Scientist: The target is a DUF4180 domain-containing protein from Devosia ginsengisoli: MIVVPVSRLAPGFLDLSTRIAGEVFQKMEQYSRRLVIQGDIAVEVAASKALHDFVYETNRRGHHLFVPDHESLIARLG

The starting design is a 71-residue minibinder: DWAAFVESLIELFKKHNKNVDEKKLKKLKNKAKKAAKAGDEKKLMHLAKKVAAYILTGSYDDKNLDDVYIV

The predicted pose of the binder on its target:
Amino acid sequence: MIVVPVSRLAPGFLDLSTRIAGEVFQKMEQYSRRLVIQGDIAVEVAASKALHDFVYETNRRGHHLFVPDHESLIARLG
Amino acid sequence: DWAAFVESLIELFKKHNKNVDEKKLKKLKNKAKKAAKAGDEKKLMHLAKKVAAYILTGSYDDKNLDDVYIV
Repeated sequence: MIVVPVSRLAPGFLDLSTRIAGEVFQKMEQYSRRLVIQGDIAVEVAASKALHDFVYETNRRGHHLFVPDHESLIARLG
Repeated sequence: DWAAFVESLIELFKKHNKNVDEKKLKKLKNKAKKAAKAGDEKKLMHLAKKVAAYILTGSYDDKNLDDVYIV
């Protein structure tokens, strides 16, 4: 499981029109690896319906995770 | 298979980056092949972390990976 802070993300990563996030998640899943994006993306989610839905579905499936902070990540892991 | 994973990530990075440093990417591929032959899983995990960070950040800056970690 790889944990990446939101502050490290390239500006285009959260822009779903680039398809970067979808392809990264798919490749990681193909090799049974989990990616966690840790940090506050409320502004980005509010600005993009597509991103909001992507984050919601990602967390609902539960293989990759978007979490607001480290404490939330620990809570999700149990 | 960590080596196949690292190579797949490198190809994905090339696909999404306009200014690819082929010399750096070739070095990363060679390091992954060498680590795989040696059975060095720790080095393969480190290389995978590095390449994933490159894709996510859009940058070759590997000096500041302290807040990117594997669990």

How does it sit?

Colleague: Every structure and binding outcome here is computed, and none is measured. The binder's first helix lies along the target's helical face from Ile20 to Tyr31. In its third helix, Leu56 nestles against target Val4, Leu9, Phe13 and Leu35. A binder loop meets target Arg8, and the closing strand pairs with target Met1 and Val3.

Scientist: Should glutamate in place of Ser8 be avoided?

Colleague: Not necessarily; it's predicted to be neutral. It trades a hydrogen bond to target Tyr31 for a salt bridge with Lys27, perhaps an even exchange. Ser8 stays.

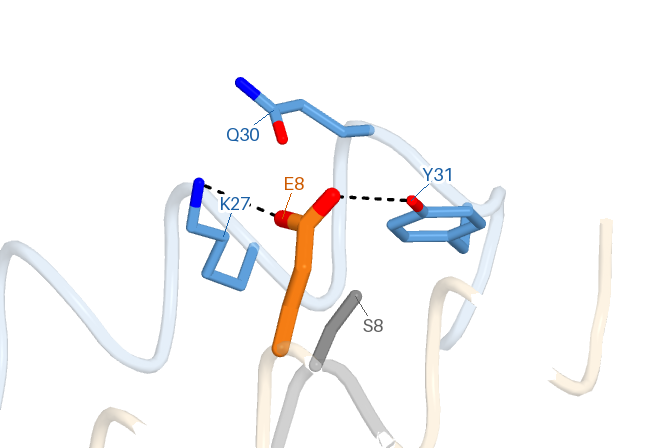
Glutamate in place of Ser8 near target Lys27 and Tyr31, with the old side chain gray, the new orange and target residues blue. Throughout, dashed lines are the polar contacts of just the one model drawn; the text follows the consensus of the predictions, so the two can differ.

Scientist: How would you rate leucine in place of Phe5 together with aspartate in place of Ser8?

Colleague: Beneficial, the predictions suggest. Leucine keeps phenylalanine's contacts with target Met28, Tyr31 and Arg33, while aspartate bridges to Lys27 and retains the Tyr31 hydrogen bond. Binder Leu9 and Ile55 also gain nonpolar contacts. Both mutations carry forward, though neither can be credited alone.

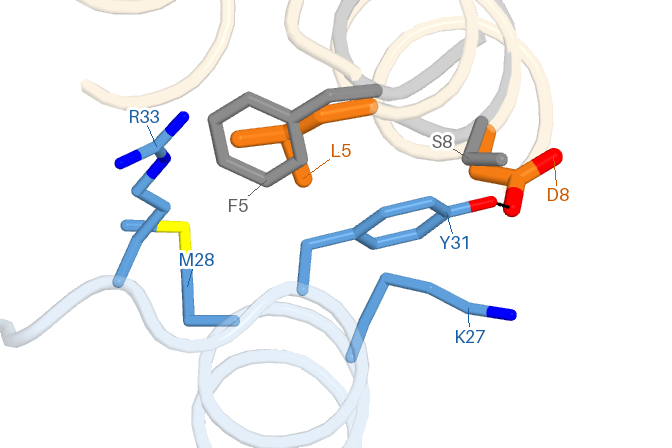
Leucine in place of Phe5 and aspartate in place of Ser8, near target Lys27, Met28, Tyr31 and Arg33.

Scientist: With serine in place of Thr57, binding stays about the same. True or false?

Colleague: False; it's predicted to improve, and serine is kept. Threonine rests against target Arg8, which serine only grazes. However, binder Val68 now meets Arg8, and Tyr69 hydrogen-bonds to target Gln38. Losing a methyl group may let the neighbors settle.

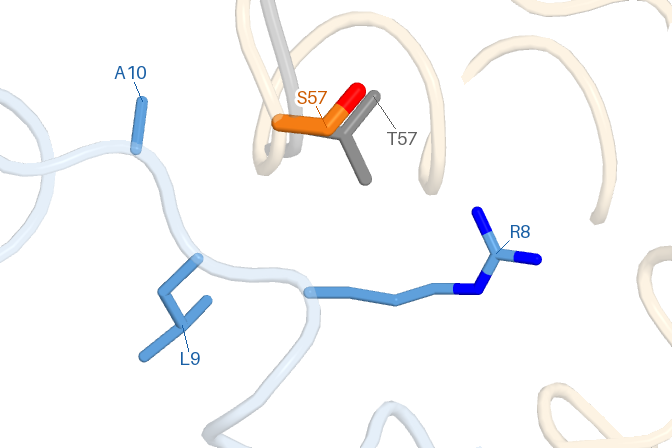
Serine in place of Thr57, near target Arg8, Leu9 and Ala10.

Scientist: Is valine in place of Leu56 something to avoid?

Colleague: No, it boosts predicted binding and joins the best design so far. Valine gives up target Val4, Val24 and Leu35 but keeps Leu9, Phe13 and the backbone hydrogen bond with Ala10. Binder Ala52 now reaches target Ile2, and Asp61's backbone bonds to Arg8, so a shorter side chain may allow closer seating.

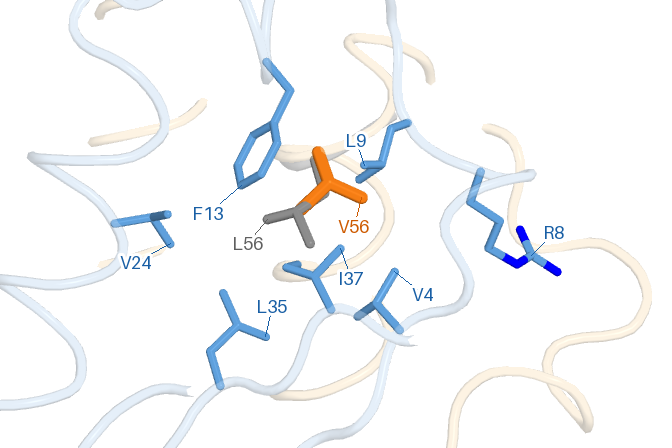
Valine in place of Leu56, among target Val4, Leu9, Phe13, Val24 and Leu35.

Scientist: How does glycine in place of Ala4 rate?

Colleague: Most likely neutral, by prediction. Alanine's contact with target Tyr31 gives way to a backbone hydrogen bond with the same residue. The methyl group seems dispensable, but alanine stays.

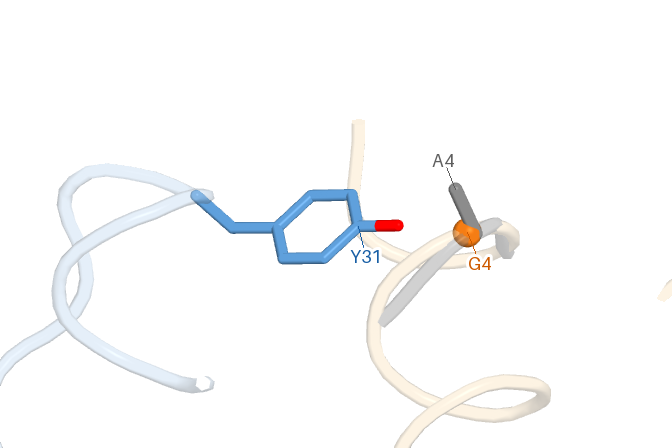
Glycine in place of Ala4, beside target Tyr31.

Scientist: Suppose I claim that glutamine in place of Ala52 binds about as well as the best design so far.

Colleague: True, as modelled. This third-helix position exchanges target Ile2 for Leu35, and binder Val56 picks up target Val4 and Arg8. The contacts shift without evident benefit, so alanine remains.

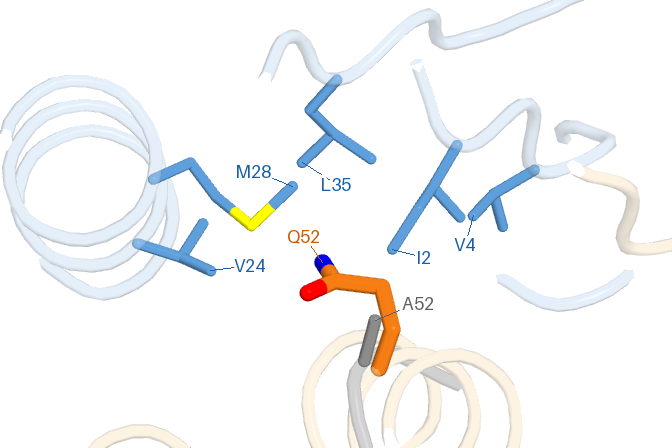
Glutamine in place of Ala52, near target Ile2 and Leu35.

Scientist: Should we avoid tryptophan in place of Asn64?

Colleague: Yes, predicted binding drops. Tryptophan leans on target Arg8, but the backbone hydrogen bonds to that arginine from binder positions 61, 63 and 64 all disappear. The bulky ring probably disturbs the loop's shape. Asparagine stays.

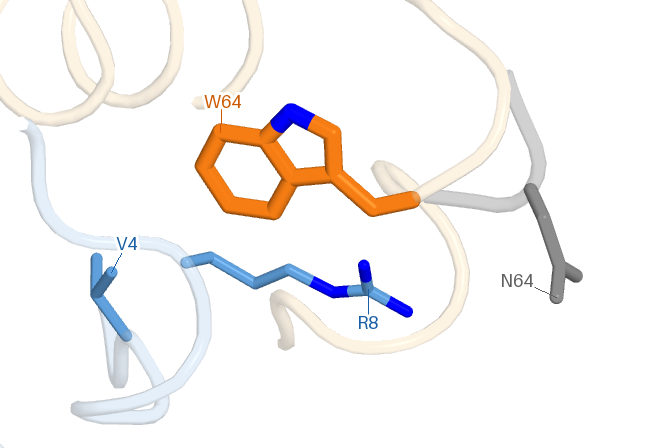
Tryptophan in place of Asn64, near target Val4 and Arg8.

Scientist: What's your rating for tyrosine in place of Val56?

Colleague: Very harmful, the predictions say, so valine is retained. Tyrosine adds target Val4 and Leu35, yet binder Ala52, Ile55 and Asp61 lose their holds on target Ile2, Val24 and Arg8. With valine ahead of leucine and far ahead of tyrosine, I infer that bulk here props the surfaces apart.

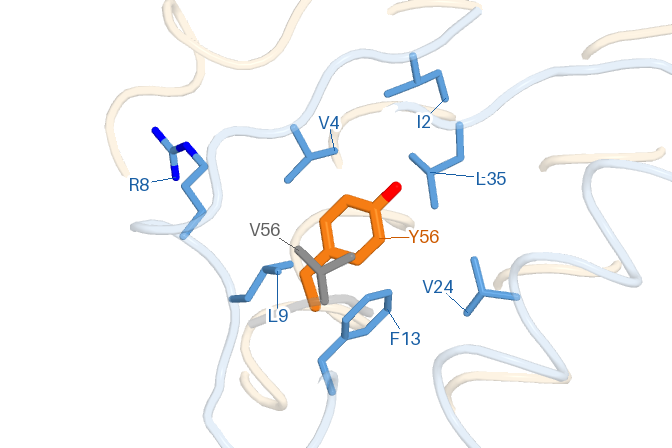
Tyrosine in place of Val56, among target Val4, Leu9, Phe13 and Leu35.

Scientist: True or false: asparagine in place of Lys49 leaves binding about equal?

Colleague: False; the variant is expected to bind worse, and lysine stays. Both third-helix residues touch target Ile2, though lysine's long carbon chain may suit it better. Other contacts reshuffle, with binder Leu5 leaving target Arg33 and Asp8 no longer resting against Tyr31, so the cause is uncertain.

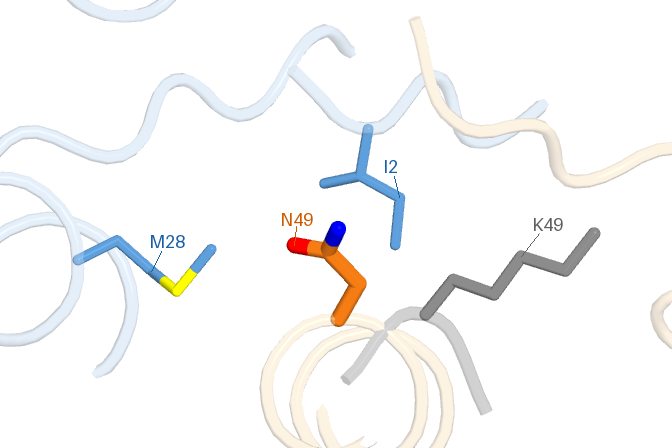
Asparagine in place of Lys49, near target Ile2 and Met28.

Scientist: Would you steer clear of arginine in place of Tyr69?

Colleague: No, it strengthens predicted binding and carries forward. Arginine preserves the strand pairing and packing with target Val3 and the hydrogen bond to Gln38, while losing the one to His70 at this step. Binder Val56 gains target Arg8 as Ala52 loses Ile2. These contacts don't explain the improvement.

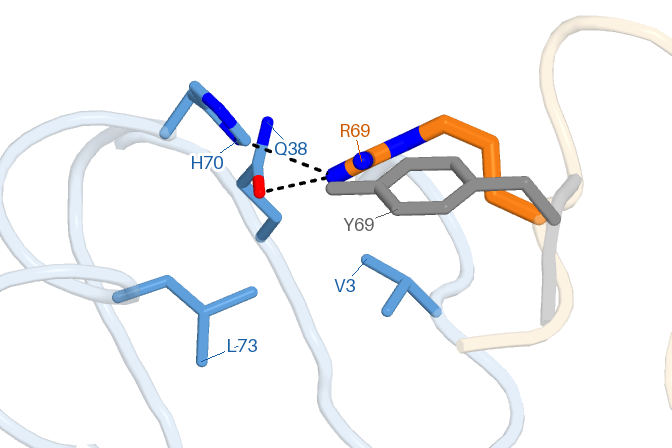
Arginine in place of Tyr69, near target Val3, Gln38 and His70.

Scientist: How would you judge glutamine in place of the binder's Leu9?

Colleague: Harmful, going by the predictions. Leucine sits against target Met28 from the first helix, whereas glutamine hardly reaches it. A polar amide is probably a poor partner for that greasy side chain, and leucine is kept.

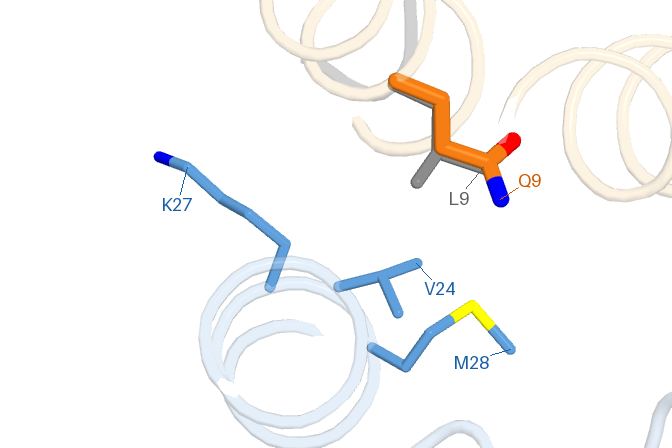
Glutamine in place of binder Leu9, near target Val24, Lys27 and Met28.

Scientist: Tryptophan in place of Leu5 roughly matches the best design so far. Is that true?

Colleague: No, its modelled binding is weaker, so leucine stays. Tryptophan keeps target Met28, Tyr31 and Arg33 and swaps Lys27 for Ile2. Meanwhile binder Leu9 loses Met28 and Lys49 loses Ile2, suggesting that the large ring displaces its neighbors.

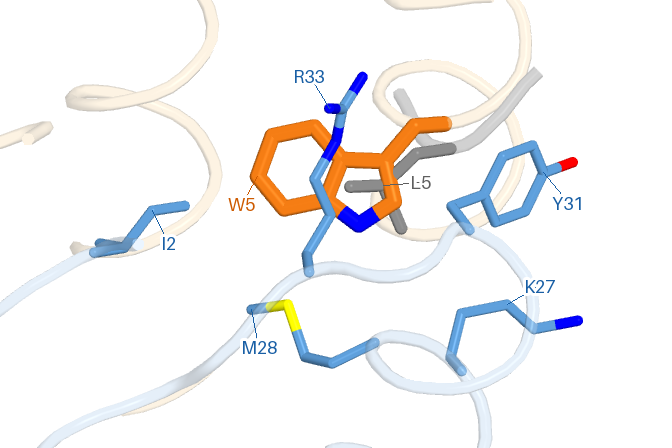
Tryptophan in place of Leu5, near target Ile2, Met28, Tyr31 and Arg33.

Scientist: Is there reason to avoid arginine in place of Lys15?

Colleague: Not particularly; the prediction is neutral. Either residue forms a salt bridge from the first helix to target Glu23, so either positive group seems to serve. Lysine remains.

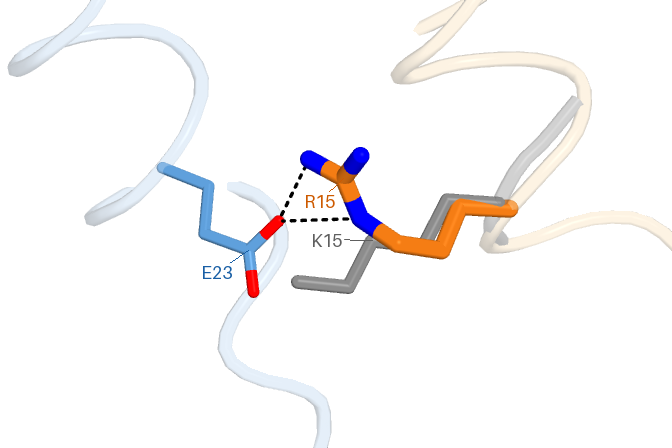
Arginine in place of Lys15, beside target Glu23.

Scientist: Rate phenylalanine in place of Val71.

Colleague: Beneficial, as computed, and it's adopted. At the strand's end, phenylalanine keeps the backbone pairing and packing with target Met1 and extends to Val3. Binder Ala52 and Ile70 also gain target Ile2. The broader ring plausibly covers more of this nonpolar patch.

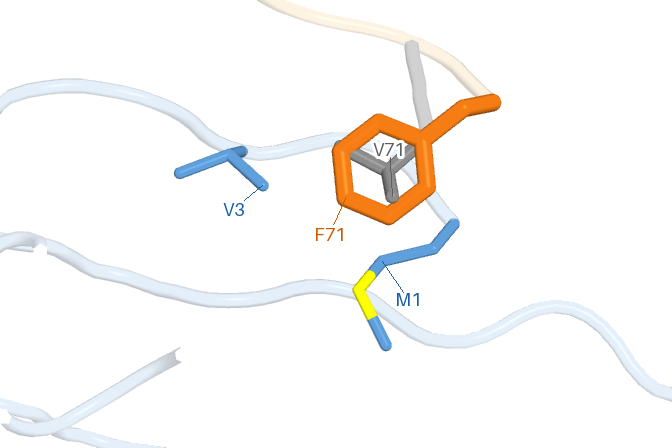
Phenylalanine in place of Val71, near target Met1 and Val3.

Scientist: On this updated design, glycine in place of Ala4 makes little difference. True or false?

Colleague: True, by prediction. A backbone hydrogen bond again replaces the packing against target Tyr31, and this time binder Leu9 also slips off target Met28. Alanine stays.

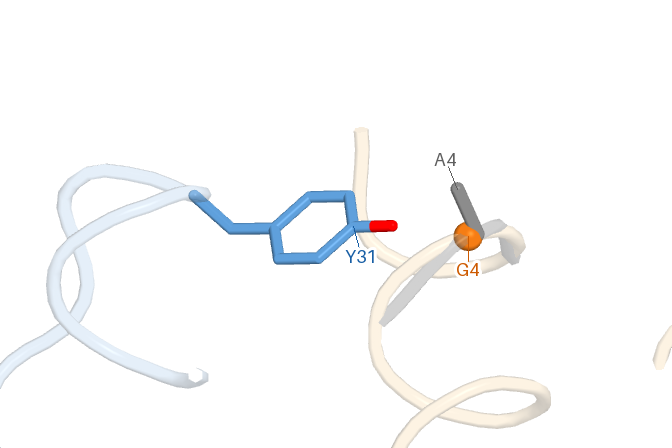
Glycine in place of Ala4 in the updated design, beside target Tyr31.

Scientist: Should isoleucine in place of Glu7 be avoided?

Colleague: Not necessarily; predicted binding is about the same. Neither side chain makes steady contact with the target from this first-helix position, which probably explains it. Glutamate remains.

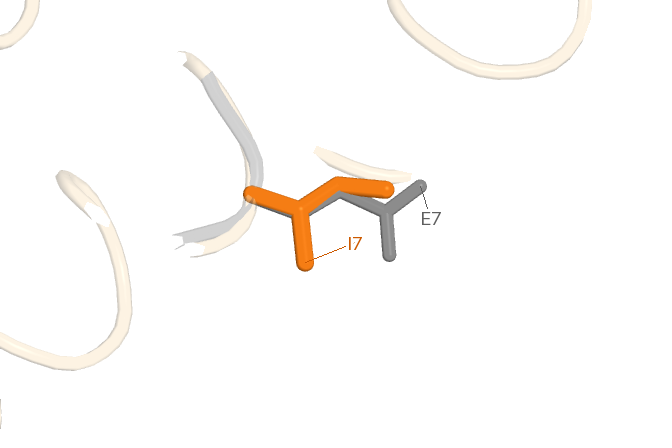
Isoleucine in place of Glu7, with no target residue close enough to draw.

Scientist: Which design comes out best overall?

Colleague: The one carrying Leu5, Asp8, Val56, Ser57, Arg69 and Phe71. It's predicted to bind far better than the start, with a confidently modelled interface. Its sequence is: DWAALVEDLIELFKKHNKNVDEKKLKKLKNKAKKAAKAGDEKKLMHLAKKVAAYIVSGSYDDKNLDDVRIF

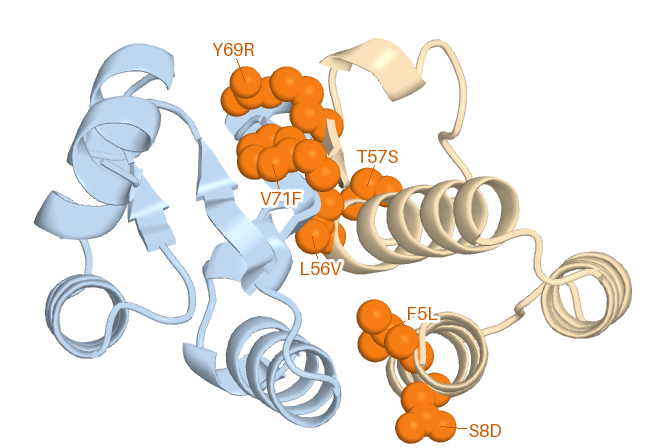
The whole final complex, with the target pale blue, the binder pale orange and side chains that differ from the start as orange spheres.

Scientist: So what does this target want from a binder?

Colleague: On the first helix, the predictions favor leucines at 5 and 9 against target Met28, aspartate at 8 for Lys27 and Tyr31, and a positive charge at 15 for Glu23. The support for aspartate comes only in combination with Leu5.

In the third helix, they favor lysine at 49, compact valine at 56 against target Leu9 and Phe13, and small serine at 57. The loop does best with its backbone hydrogen bonds to target Arg8 intact. The strand should pair with target Met1 and Val3, with arginine at 69 and phenylalanine at 71.

They disfavor bulky aromatics at binder positions 5, 56 and 64, glutamine at 9 and asparagine at 49. A large ring is favored at the strand's end, but where neighbors sit close, its extra contacts seem to cost more than they bring.